The target is a DUF4332 domain-containing protein from Pseudomonadota, possibly a single domain of it. Its site is a patch of helices and adjoining loops, which an antibody Fv approaches with both chains.

Target sequence: MSNVQTLPGAFPLHEDKDFLTESEWVIFKLLCRPVSSFADSDAAELSAATGNQVTPERCDELIRITRIHQLAGLGSWISRILAQAGLSERDMLELSPDTITDRVNRKLGYRLCNDATSRALAALQQQWINSNTAQQH

Starting Fv: VH: QVQLQESGPGLVKPSQTLSLTCTVSGYSITSGYSSNWIRQHPGKGLEWIGYIDSDGDTYYNPSLKSRVTISRDTSKNQFSLKLSSVTAADTAVYYCARPSTDTVYWGQGTLVTVSS VL: DVVMTQSPLSLPVTLGQPASISCRSSQSFNDDNFGFFVEWFQQRPGQSPRLLIYGNSYRASGVPDRFSGSGSGTDFTLKISRVEAEDVGVYYCYQEFNGVPTFGQGTKLEIK

The two are predicted to dock like this:
Amino acid sequence: MSNVQTLPGAFPLHEDKDFLTESEWVIFKLLCRPVSSFADSDAAELSAATGNQVTPERCDELIRITRIHQLAGLGSWISRILAQAGLSERDMLELSPDTITDRVNRKLGYRLCNDATSRALAALQQQWINSNTAQQH
Amino acid sequence: QVQLQESGPGLVKPSQTLSLTCTVSGYSITSGYSSNWIRQHPGKGLEWIGYIDSDGDTYYNPSLKSRVTISRDTSKNQFSLKLSSVTAADTAVYYCARPSTDTVYWGQGTLVTVSS
Amino acid sequence: DVVMTQSPLSLPVTLGQPASISCRSSQSFNDDNFGFFVEWFQQRPGQSPRLLIYGNSYRASGVPDRFSGSGSGTDFTLKISRVEAEDVGVYYCYQEFNGVPTFGQGTKLEIK
């Protein structure tokens, strides 16, 4: 293990534990990398920063969680579920609401998402698309 | 246009089975959204009874589950409610309803009176 | 089961004045409960219910912009900015967590 140094005042927020295992939280705390910074990261580079203690595949998942969580109306728990179901931020913009809700229900093993969810998601998708188009380069 | 219409007997005797059919036009009951039964007791609020989804799976209000069966006939584009062992407490207006993306389509409602 | 509790149950309002109806859920919706979206229904006298609001705050098709929905956590609100005579009726909040839908008790809106 390389020498790990604690940097003053630059720790991940306590709420980052909603996304990270305990070992991951310690690693990113020591690297002074809050979860909010992952969205702009490359998976291979993020993994390399941890000495590959967090695999590139897990870093890709964390990046997808973070990007999904930036979409308005999605909390931390569902952002993890969506990413674990194999969805990306792009999928949330492009797939039909029925496809998205079906993947959530299949990932959970029970029907959480229903007609009200699909209606709300359709409206949310339009808002995400409009915001993304207005702000994107 | 989408229309839903409830049909069935308006008077049912205690201990018998209440049976209603919702006839749907303007969409297929196998498309996307669930087919619902909802009731409203006289002078009271709405109570969800159950639904059958587009795949044919059924979901029921736990308070009624032992007495409720919802089924469909896809060839007639109809879905049905059976409520067994009725009492006077089951007197209500019964609605069928189907959600869509930005609205819900309701039948006009049918009063079913449970009386000897 | 999620219990939806409305307040007030009776709401007399002067024409042209604002109205506000509260709905409180027995469970939190905003932290990690994707799929917990509150809807509002209007039932005019002698009519079937009509969807007003879905997804907490989106107006359904054909609903005037004087109706608005908001809320987070366990507290949700339907507002009418200026009550009109056609707004007389009973208003219900609604949710579908785990496929077990429940309605609030209803709020009867009347013109004073």
């Amino acid at each position: 293990m390389s020498n790990v140094q604690t940097l003053p005042g630059a720790f991940p927020l306590h709420e980052d534990k909603d996304f990270l295992t305990e070992s991951e939280w310690v690693i990113f705390k020591l690297l002074c990398r809050p979860v909010s910074s992952f969205a702009d990261s490359d998976a291979a580079e993020l993994s390399a920063a941890t000495g590959n203690q967090v695999t590139p595949e897990r870093c890709d998942e964390l990046i997808r969680i973070t990007r999904i969580h930036q979409l308005a109306g999605l909390g931390s728990w569902i952002s993890r579920i969506l990413a674990q179901a194999g969805l990306s931020e792009r999928d949330m913009l492009e797939l039909s609401p029925d496809t998205i809700t079906d993947r959530v229900n299949r990932k959970l093993g029970y029907r959480l998402c229903n007609d009200a969810t699909s209606r709300a998601l359709a409206a949310l998708q339009q808002q995400w698309i409009n915001s993304n188009t207005a702000q994107q380069h | 246009q989408v229309q839903l219409q409830e049909s069935g007997p308006g008077l049912v005797k205690p201990s018998q089975t209440l049976s209603l059919t919702c006839t749907v036009s303007g969409y297929s009951i196998t498309s996307g959204y669930s087919s619902n039964w909802i009731r409203q007791h006289p002078g009271k609020g709405l109570e969800w009874i159950g639904y059958i989804d587009s795949d044919g799976d059924t979901y029921y209000n736990p308070s009624l589950k032992s007495r409720v069966t919802i089924s469909r006939d896809t060839s007639k584009n109809q879905f049905s409610l059976k409520l067994s062992s009725v009492t006077a407490a089951d007197t209500a207006v019964y609605y069928c309803a189907r959600p869509s993306t930005d609205t819900v389509y309701w039948g006009q409602g049918t009063l079913v009176t449970v009386s000897s | 089961d999620v219990v939806m509790t409305q307040s007030p149950l009776s709401l007399p309002v002067t024409l042209g004045q604002p109205a506000s109806i509260s709905c409180r859920s027995s469970q939190s919706f905003n932290d990690d409960n994707f799929g917990f979206f509150v809807e509002w229904f209007q039932q005019r006298p002698g009519q079937s219910p009509r969807l007003l609001i879905y997804g907490n705050s989106y107006r359904a098709s054909g609903v005037p912009d004087r109706f608005s929905g908001s809320g987070s956590g366990t507290d949700f609100t339907l507002k009418i900015s200026r009550v009109e005579a056609e707004d007389v009726g009973v208003y219900y909040c609604y949710q579908e967590f785990n496929g077990v839908p429940t309605f609030g008790q209803g709020t009867k809106l009347e013109i004073k």

All structures and binding effects here are computed predictions, and none has been measured. Numbering runs sequentially along each chain. Binder residues are marked heavy-chain or light-chain, and unmarked residues are the target's. Each variant is built on the incumbent, the best design so far.

Problem. Heavy-chain Ser34 hydrogen-bonds to Asp115, while light-chain Glu96 packs against Asn114 and Ala116, with a backbone hydrogen bond to Asn114. Heavy-chain Thr101 and light-chain Gly55 only graze the target. Where does heavy-chain S34D + T101L + light-chain G55A + E96L land relative to the incumbent?

Solution. Far below it in the prediction, with no reliable pose. A new carboxylate beside Asp115 may be repelled, though the other mutations could share the blame.

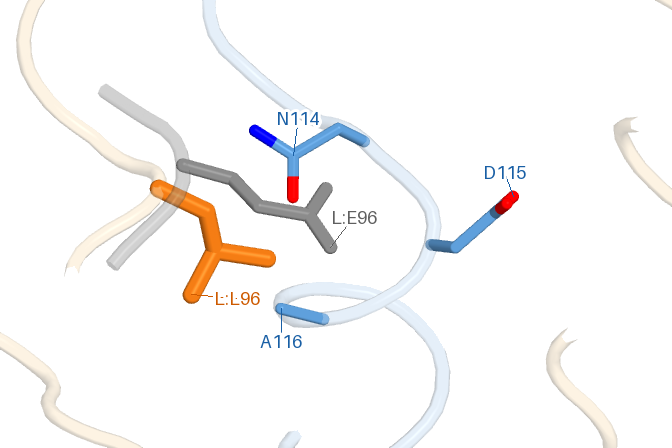
Light-chain E96L overlaid on the earlier pose near Asn114, Asp115 and Ala116, with the old side chain gray, the new one orange and the target blue. Here and below, any dashes link polar atoms that lie close in one sampled model; some don't hold up in repeat predictions, and the text doesn't count them.

Problem. Heavy-chain Asp53 forms a salt bridge with Arg111, and heavy-chain Ser100 brushes Arg119. Would heavy-chain D53W + S100Y help or hurt?

Solution. It hurts predicted binding. The tryptophan lies against Arg111 and Asp115, and the tyrosine finds no lasting partner. Aromatic packing probably fails to repay the lost charge pair.

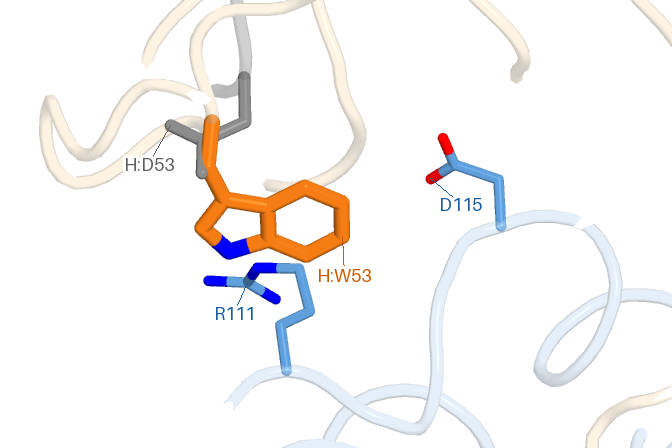
Heavy-chain D53W beside Arg111 and Asp115.

Problem. Smaller side chains can replace that same salt bridge to Arg111 and faint contact with Arg119. Does heavy-chain D53S + S100T do anything to binding?

Solution. Yes, predicted binding weakens greatly, and no dependable pose emerges. Both variants lacking heavy-chain Asp53 fall behind, suggesting that its charge matters in this pose.

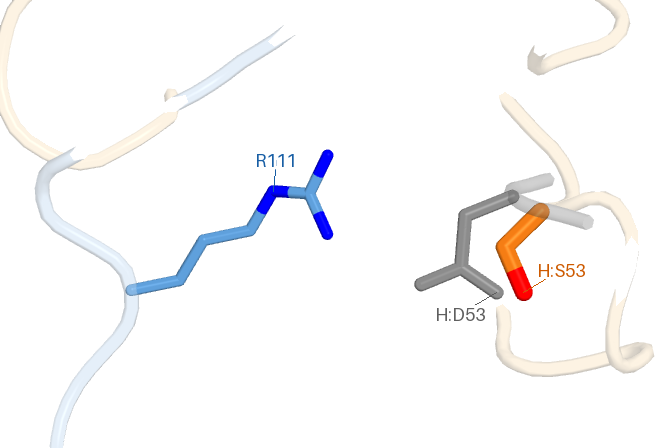
Heavy-chain D53S overlaid on the earlier pose beside Arg111.

Problem. Light-chain Asp32 hydrogen-bonds to the backbone of Ser76 and Trp77, as heavy-chain Ser34 does to Asp115. What does heavy-chain S34T + light-chain D32S do to the interaction?

Solution. It loosens the modelled interaction severely, leaving the pose uncertain. Threonine's extra methyl may crowd Asp115, or the shorter serine may miss the target backbone.

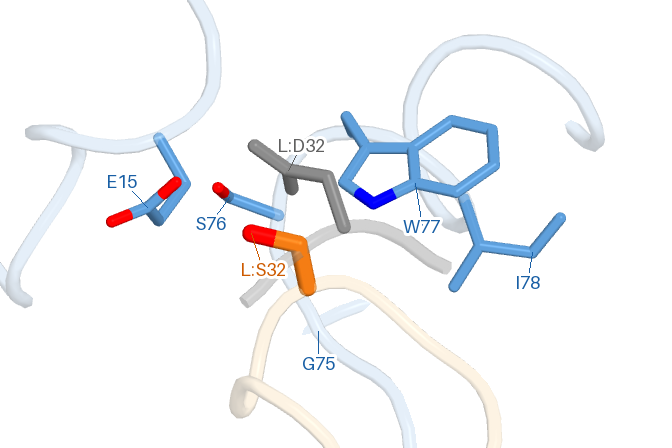
Light-chain D32S near Gly75, Ser76 and Trp77.

Problem. Heavy-chain Tyr33 rests on Asp115, and heavy-chain Thr101 grazes Arg119 and Ala122. Is heavy-chain Y33G + T101N worth synthesizing for tighter binding?

Solution. Likely yes: predicted binding improves, and this becomes the incumbent. The pose shifts, and the glycine makes little contact. The asparagine packs against Pro97 and Asp98, hydrogen-bonds to Asp98, and forms a backbone hydrogen bond with Arg119. Heavy-chain Asp55 gains a salt bridge to Arg106, while light-chain Phe34 leaves Leu74 for Pro12 and Leu112. Removing the tyrosine may make room for these contacts, but neither mutation is tested alone.

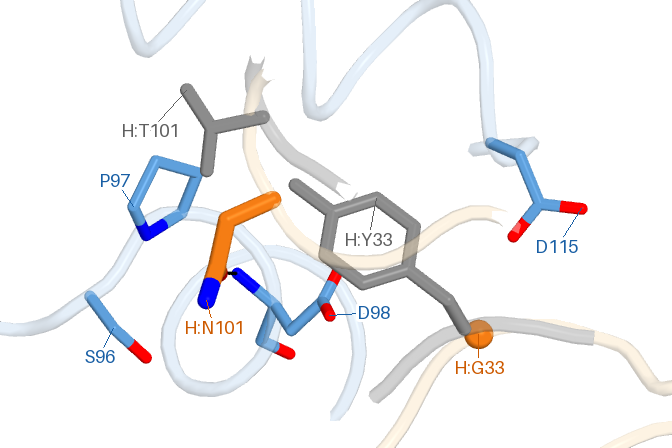
Heavy-chain T101N + Y33G near Pro97, Asp98 and Asp115, with the old binder overlaid on the new pose.

Problem. Light-chain Phe34 now nestles among Phe11, Pro12, Trp77, Ile78 and Leu112. Heavy-chain Ser34 still holds Asp115, while heavy-chain Thr103 and light-chain Gly99 are peripheral. Will heavy-chain S34A + T103S + light-chain F34N + G99R engage the target more strongly?

Solution. No, much less strongly by prediction, and without a credible pose. Alanine lacks the hydroxyl that serves Asp115, and asparagine suits greasy surroundings poorly. Either could be responsible.

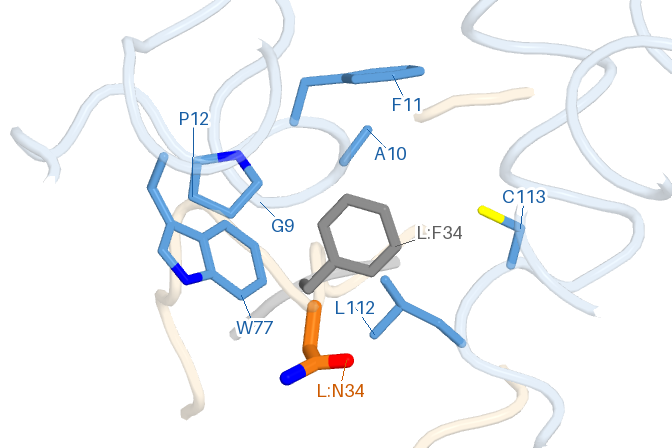
Light-chain F34N overlaid on the earlier pose near Phe11, Pro12, Trp77 and Leu112.

Problem. Heavy-chain Asn101 hydrogen-bonds to Asp98, and light-chain Phe34 occupies its hydrophobic patch. Light-chain Phe36 pairs backbones with Gly9, and light-chain Asp31 skims Pro8. Where does heavy-chain N101V + light-chain D31S + F34Y + F36Y land?

Solution. Far below the incumbent, with no trustworthy computed pose. Valine's side chain cannot hydrogen-bond, and the tyrosine at light-chain 34 may bury an unpartnered hydroxyl.

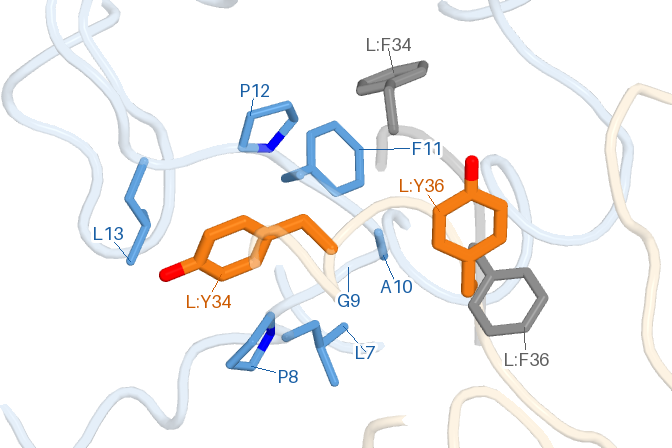
Light-chain F34Y + F36Y overlaid on the earlier pose near Gly9, Phe11 and Pro12.

Problem. Light-chain Tyr58 packs against Leu7 and Ala123 and hydrogen-bonds to Gln5 and Gln127. Light-chain Phe34 sits among nonpolar residues, while heavy-chain Asp102 and light-chain Tyr94 brush Arg119. Would heavy-chain D102N + light-chain F34D + Y58F + Y94L help or hurt?

Solution. It hurts badly in the model, which settles on no convincing pose. Burying a charge in the hydrophobic patch is a likely cost, as is losing the hydroxyl of light-chain Tyr58.

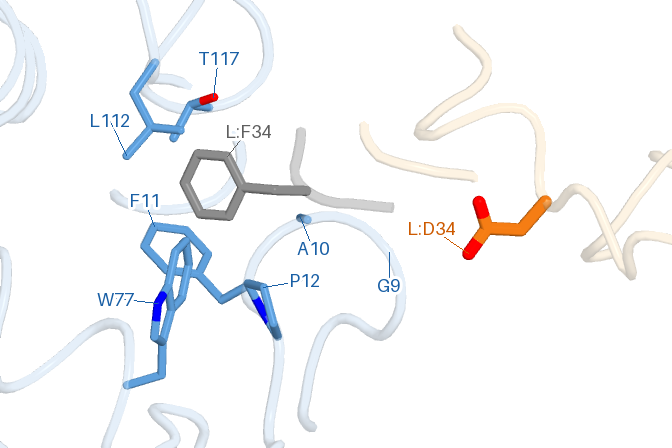
Light-chain F34D overlaid on the earlier pose near Phe11, Trp77 and Leu112.

Problem. Light-chain Phe34 packs into the patch around Trp77 and Ile78. Heavy-chain Ser100, heavy-chain Thr103 and light-chain Asp31 skim Asp98, Arg119 and Pro8, respectively. Does heavy-chain S100T + T103D + light-chain D31E + F34L do anything to binding?

Solution. Yes, it strengthens predicted binding and becomes the incumbent. The pose shifts again. The leucine packs against Leu74 and Ile78, its backbone hydrogen-bonding to Thr117, and the threonine makes a backbone hydrogen bond to Arg119. Light-chain Asn33 gains Trp77, while the Arg106 salt bridge and the backbone hydrogen bond from heavy-chain Asn101 to Asp98 disappear. The new acidic residues stay peripheral. Leucine plausibly succeeds by remaining nonpolar, though credit belongs to the whole set.

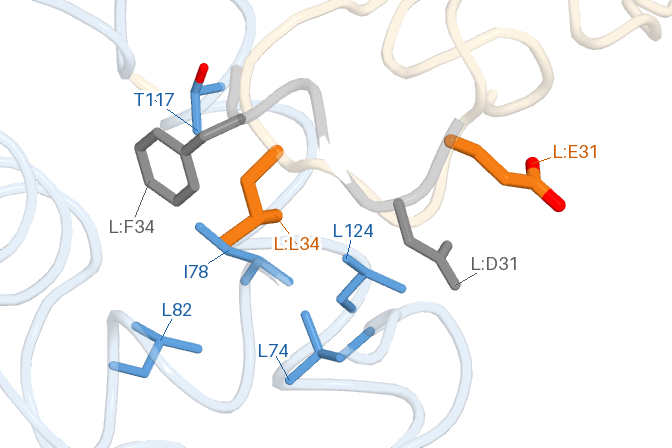
Light-chain F34L + D31E near Leu74, Ile78 and Thr117, with the old binder overlaid on the new pose.

Problem. Heavy-chain Tyr59 rests on Arg111, and light-chain Tyr58 hydrogen-bonds to Gln127. Light-chain Asp32 pairs backbones with Gly75, and light-chain Glu31 grazes Gly73. What does heavy-chain Y59F + light-chain E31D + D32N + Y58F do to the interaction?

Solution. It loosens the predicted interaction sharply. The Gly75 contact survives, but heavy-chain Phe59 loses Arg111, and light-chain Phe58 packs against Ala123, Leu124 and Gln127 without the hydrogen bond. The tyrosine hydroxyls may therefore matter.

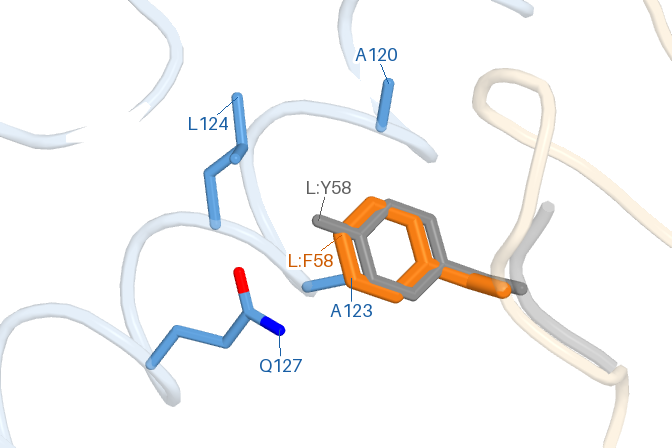
Light-chain Y58F beside Ala123, Leu124 and Gln127.

Problem. Heavy-chain Tyr51 hydrogen-bonds to Arg111, and heavy-chain Asp103 brushes Arg119. Light-chain Asn33 touches Trp77, while light-chain Tyr54, in the framework, covers Arg119, Ala120 and Ala123. Is heavy-chain Y51W + D103T + light-chain N33F + Y54S worth synthesizing?

Solution. No, it is predicted to bind far worse. The phenylalanine reaches Trp77, Ile78 and Leu112, but light-chain Leu34 loses Leu74 and Ile78, perhaps displaced. The tryptophan makes no hydrogen bond to Arg111, and the serine leaves the helix largely uncovered.

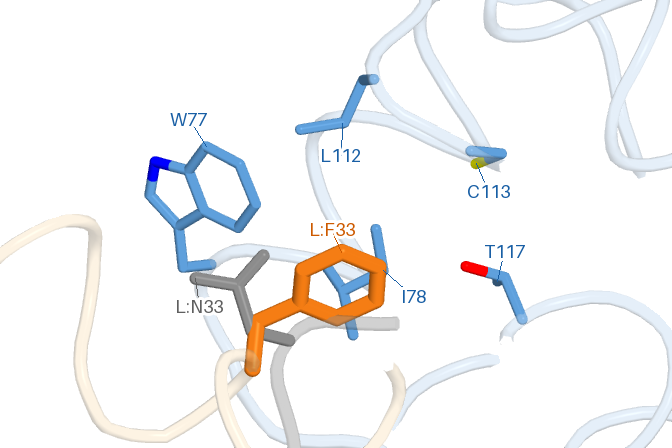
Light-chain N33F near Trp77, Ile78 and Leu112.

Problem. Heavy-chain Tyr59 lies against Arg111, and light-chain Asn33 against Trp77. Will heavy-chain Y59K + light-chain N33G engage the target more strongly?

Solution. No, far less strongly, according to the prediction. Neither new residue keeps a stable contact. Lysine is probably unwelcome beside arginine, and glycine has no side chain to offer Trp77.

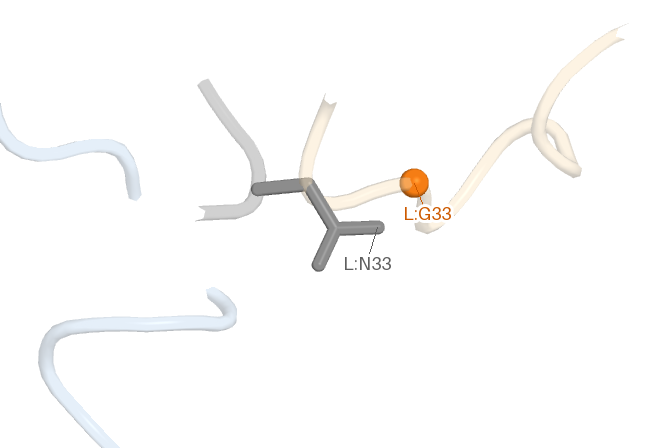
Light-chain N33G, with the old binder overlaid on the new pose and no target residue near enough to draw.

Problem. Heavy-chain Pro99 packs against Asp115. Light-chain Glu39 touches Ala116 and forms a salt bridge with Arg119. Where does heavy-chain P99R + light-chain E39I land?

Solution. Far below the incumbent, with no secure predicted pose. Arg119 loses its acidic partner and may also face a bulky positive neighbour.

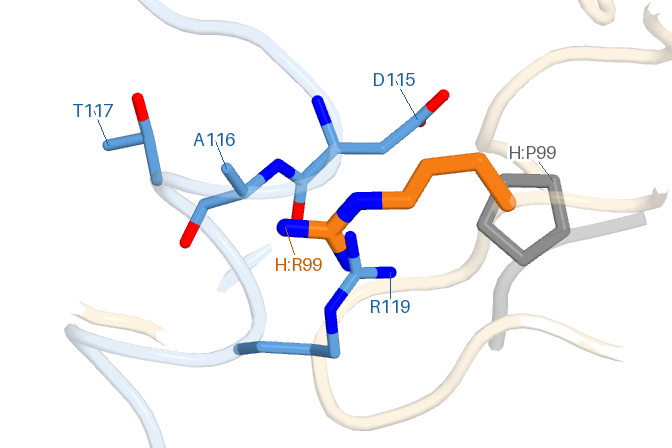
Heavy-chain P99R overlaid on the earlier pose near Asp115 and Arg119.

Problem. Heavy-chain Pro99 sits on Asp115, and light-chain Tyr54 spans Arg119, Ala120 and Ala123. Would heavy-chain P99D + light-chain Y54F help or hurt?

Solution. It hurts predicted binding. The phenylalanine preserves the ring's packing. The aspartate gains a salt bridge to Arg119 but sits close to Asp115, where repulsion probably outweighs the gain.

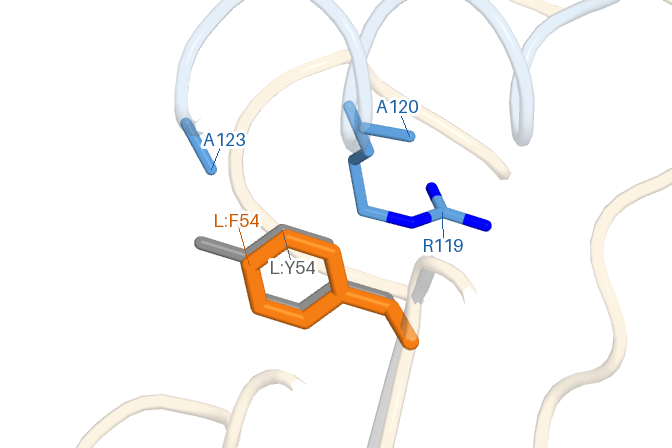
Light-chain Y54F against Arg119, Ala120 and Ala123.

Problem. Heavy-chain Thr100 has a backbone hydrogen bond to Arg119, and heavy-chain Asn101 now only skims the target. Light-chain Phe36 and Phe97 make no persistent contact. Does heavy-chain T100S + N101T + light-chain F36N + F97L do anything to binding?

Solution. Yes, it greatly weakens computed binding. The pose shifts, restoring the Arg106 salt bridge but losing that Arg119 hydrogen bond, and light-chain Leu34 slips away from Leu74 and Thr117. The replaced residues may support loop shape, which contacts alone cannot establish.

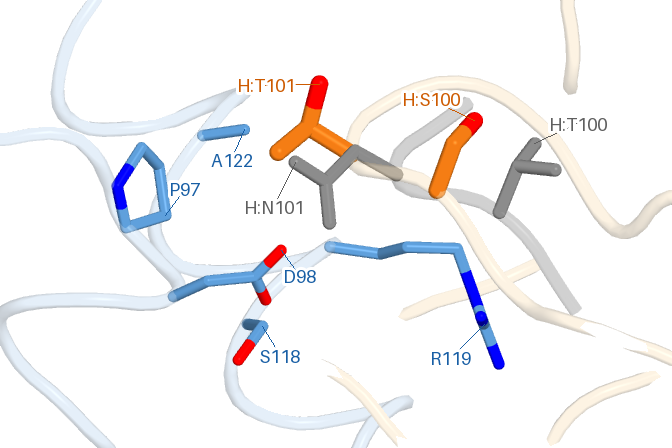
Heavy-chain N101T + T100S near Asp98, Ser118 and Arg119.

Problem. Heavy-chain Pro99 packs against Asp115, and heavy-chain Asp102 grazes Arg119. What does heavy-chain P99S + D102E do to the interaction?

Solution. It tightens the predicted interaction and becomes the incumbent. The serine keeps the packing and hydrogen-bonds to both Asp115 and Arg119, while the glutamate stays marginal. Heavy-chain Asn101 also settles against Ser118. A small neutral hydroxyl can serve both charges without repelling either, making serine the likelier contributor.

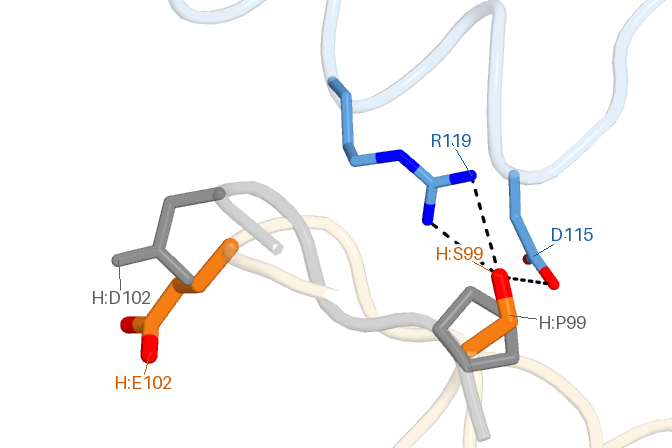
Heavy-chain P99S + D102E beside Asp115 and Arg119.

This variant is the overall best, predicted to bind far better than the start, with a confidently modelled interface. It carries heavy-chain Y33G + P99S + S100T + T101N + D102E + T103D + light-chain D31E + F34L.

Final Fv: VH: QVQLQESGPGLVKPSQTLSLTCTVSGYSITSGGSSNWIRQHPGKGLEWIGYIDSDGDTYYNPSLKSRVTISRDTSKNQFSLKLSSVTAADTAVYYCARSTNEDVYWGQGTLVTVSS VL: DVVMTQSPLSLPVTLGQPASISCRSSQSFNEDNLGFFVEWFQQRPGQSPRLLIYGNSYRASGVPDRFSGSGSGTDFTLKISRVEAEDVGVYYCYQEFNGVPTFGQGTKLEIK

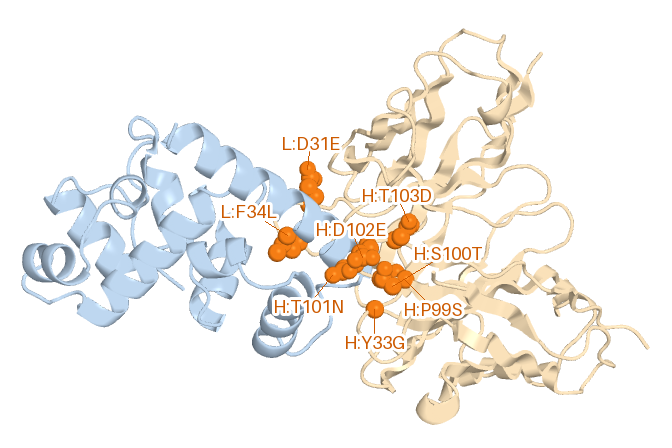
The final complex, with the target pale blue, the binder pale orange and the changed side chains as orange spheres.

What does this target want? With the caution that every variant combines mutations, the predictions favor small hydroxyl side chains around Asp115, namely heavy-chain Ser34 and Ser99. They favor keeping light-chain Glu39 as the acidic partner of Arg119, with heavy-chain Thr100 adding a backbone hydrogen bond. Around Arg111, they favor heavy-chain Tyr51 and Tyr59 and nearby acids, heavy-chain Asp53 and light-chain Glu96, the latter forming the salt bridge in the final model.

The Leu74 and Ile78 patch suits a nonpolar residue at light-chain 34, with light-chain Asp32 and Asn33 alongside at Gly75 and Trp77. The helix face from Thr117 to Gln127 suits the rings of light-chain Phe37, Tyr54 and Tyr58, the last keeping its hydroxyl. The predictions argue against charge at heavy-chain 99, polar groups at light-chain 34, replacing heavy-chain Ser34, and trading salt bridges or hydrogen bonds for extra packing.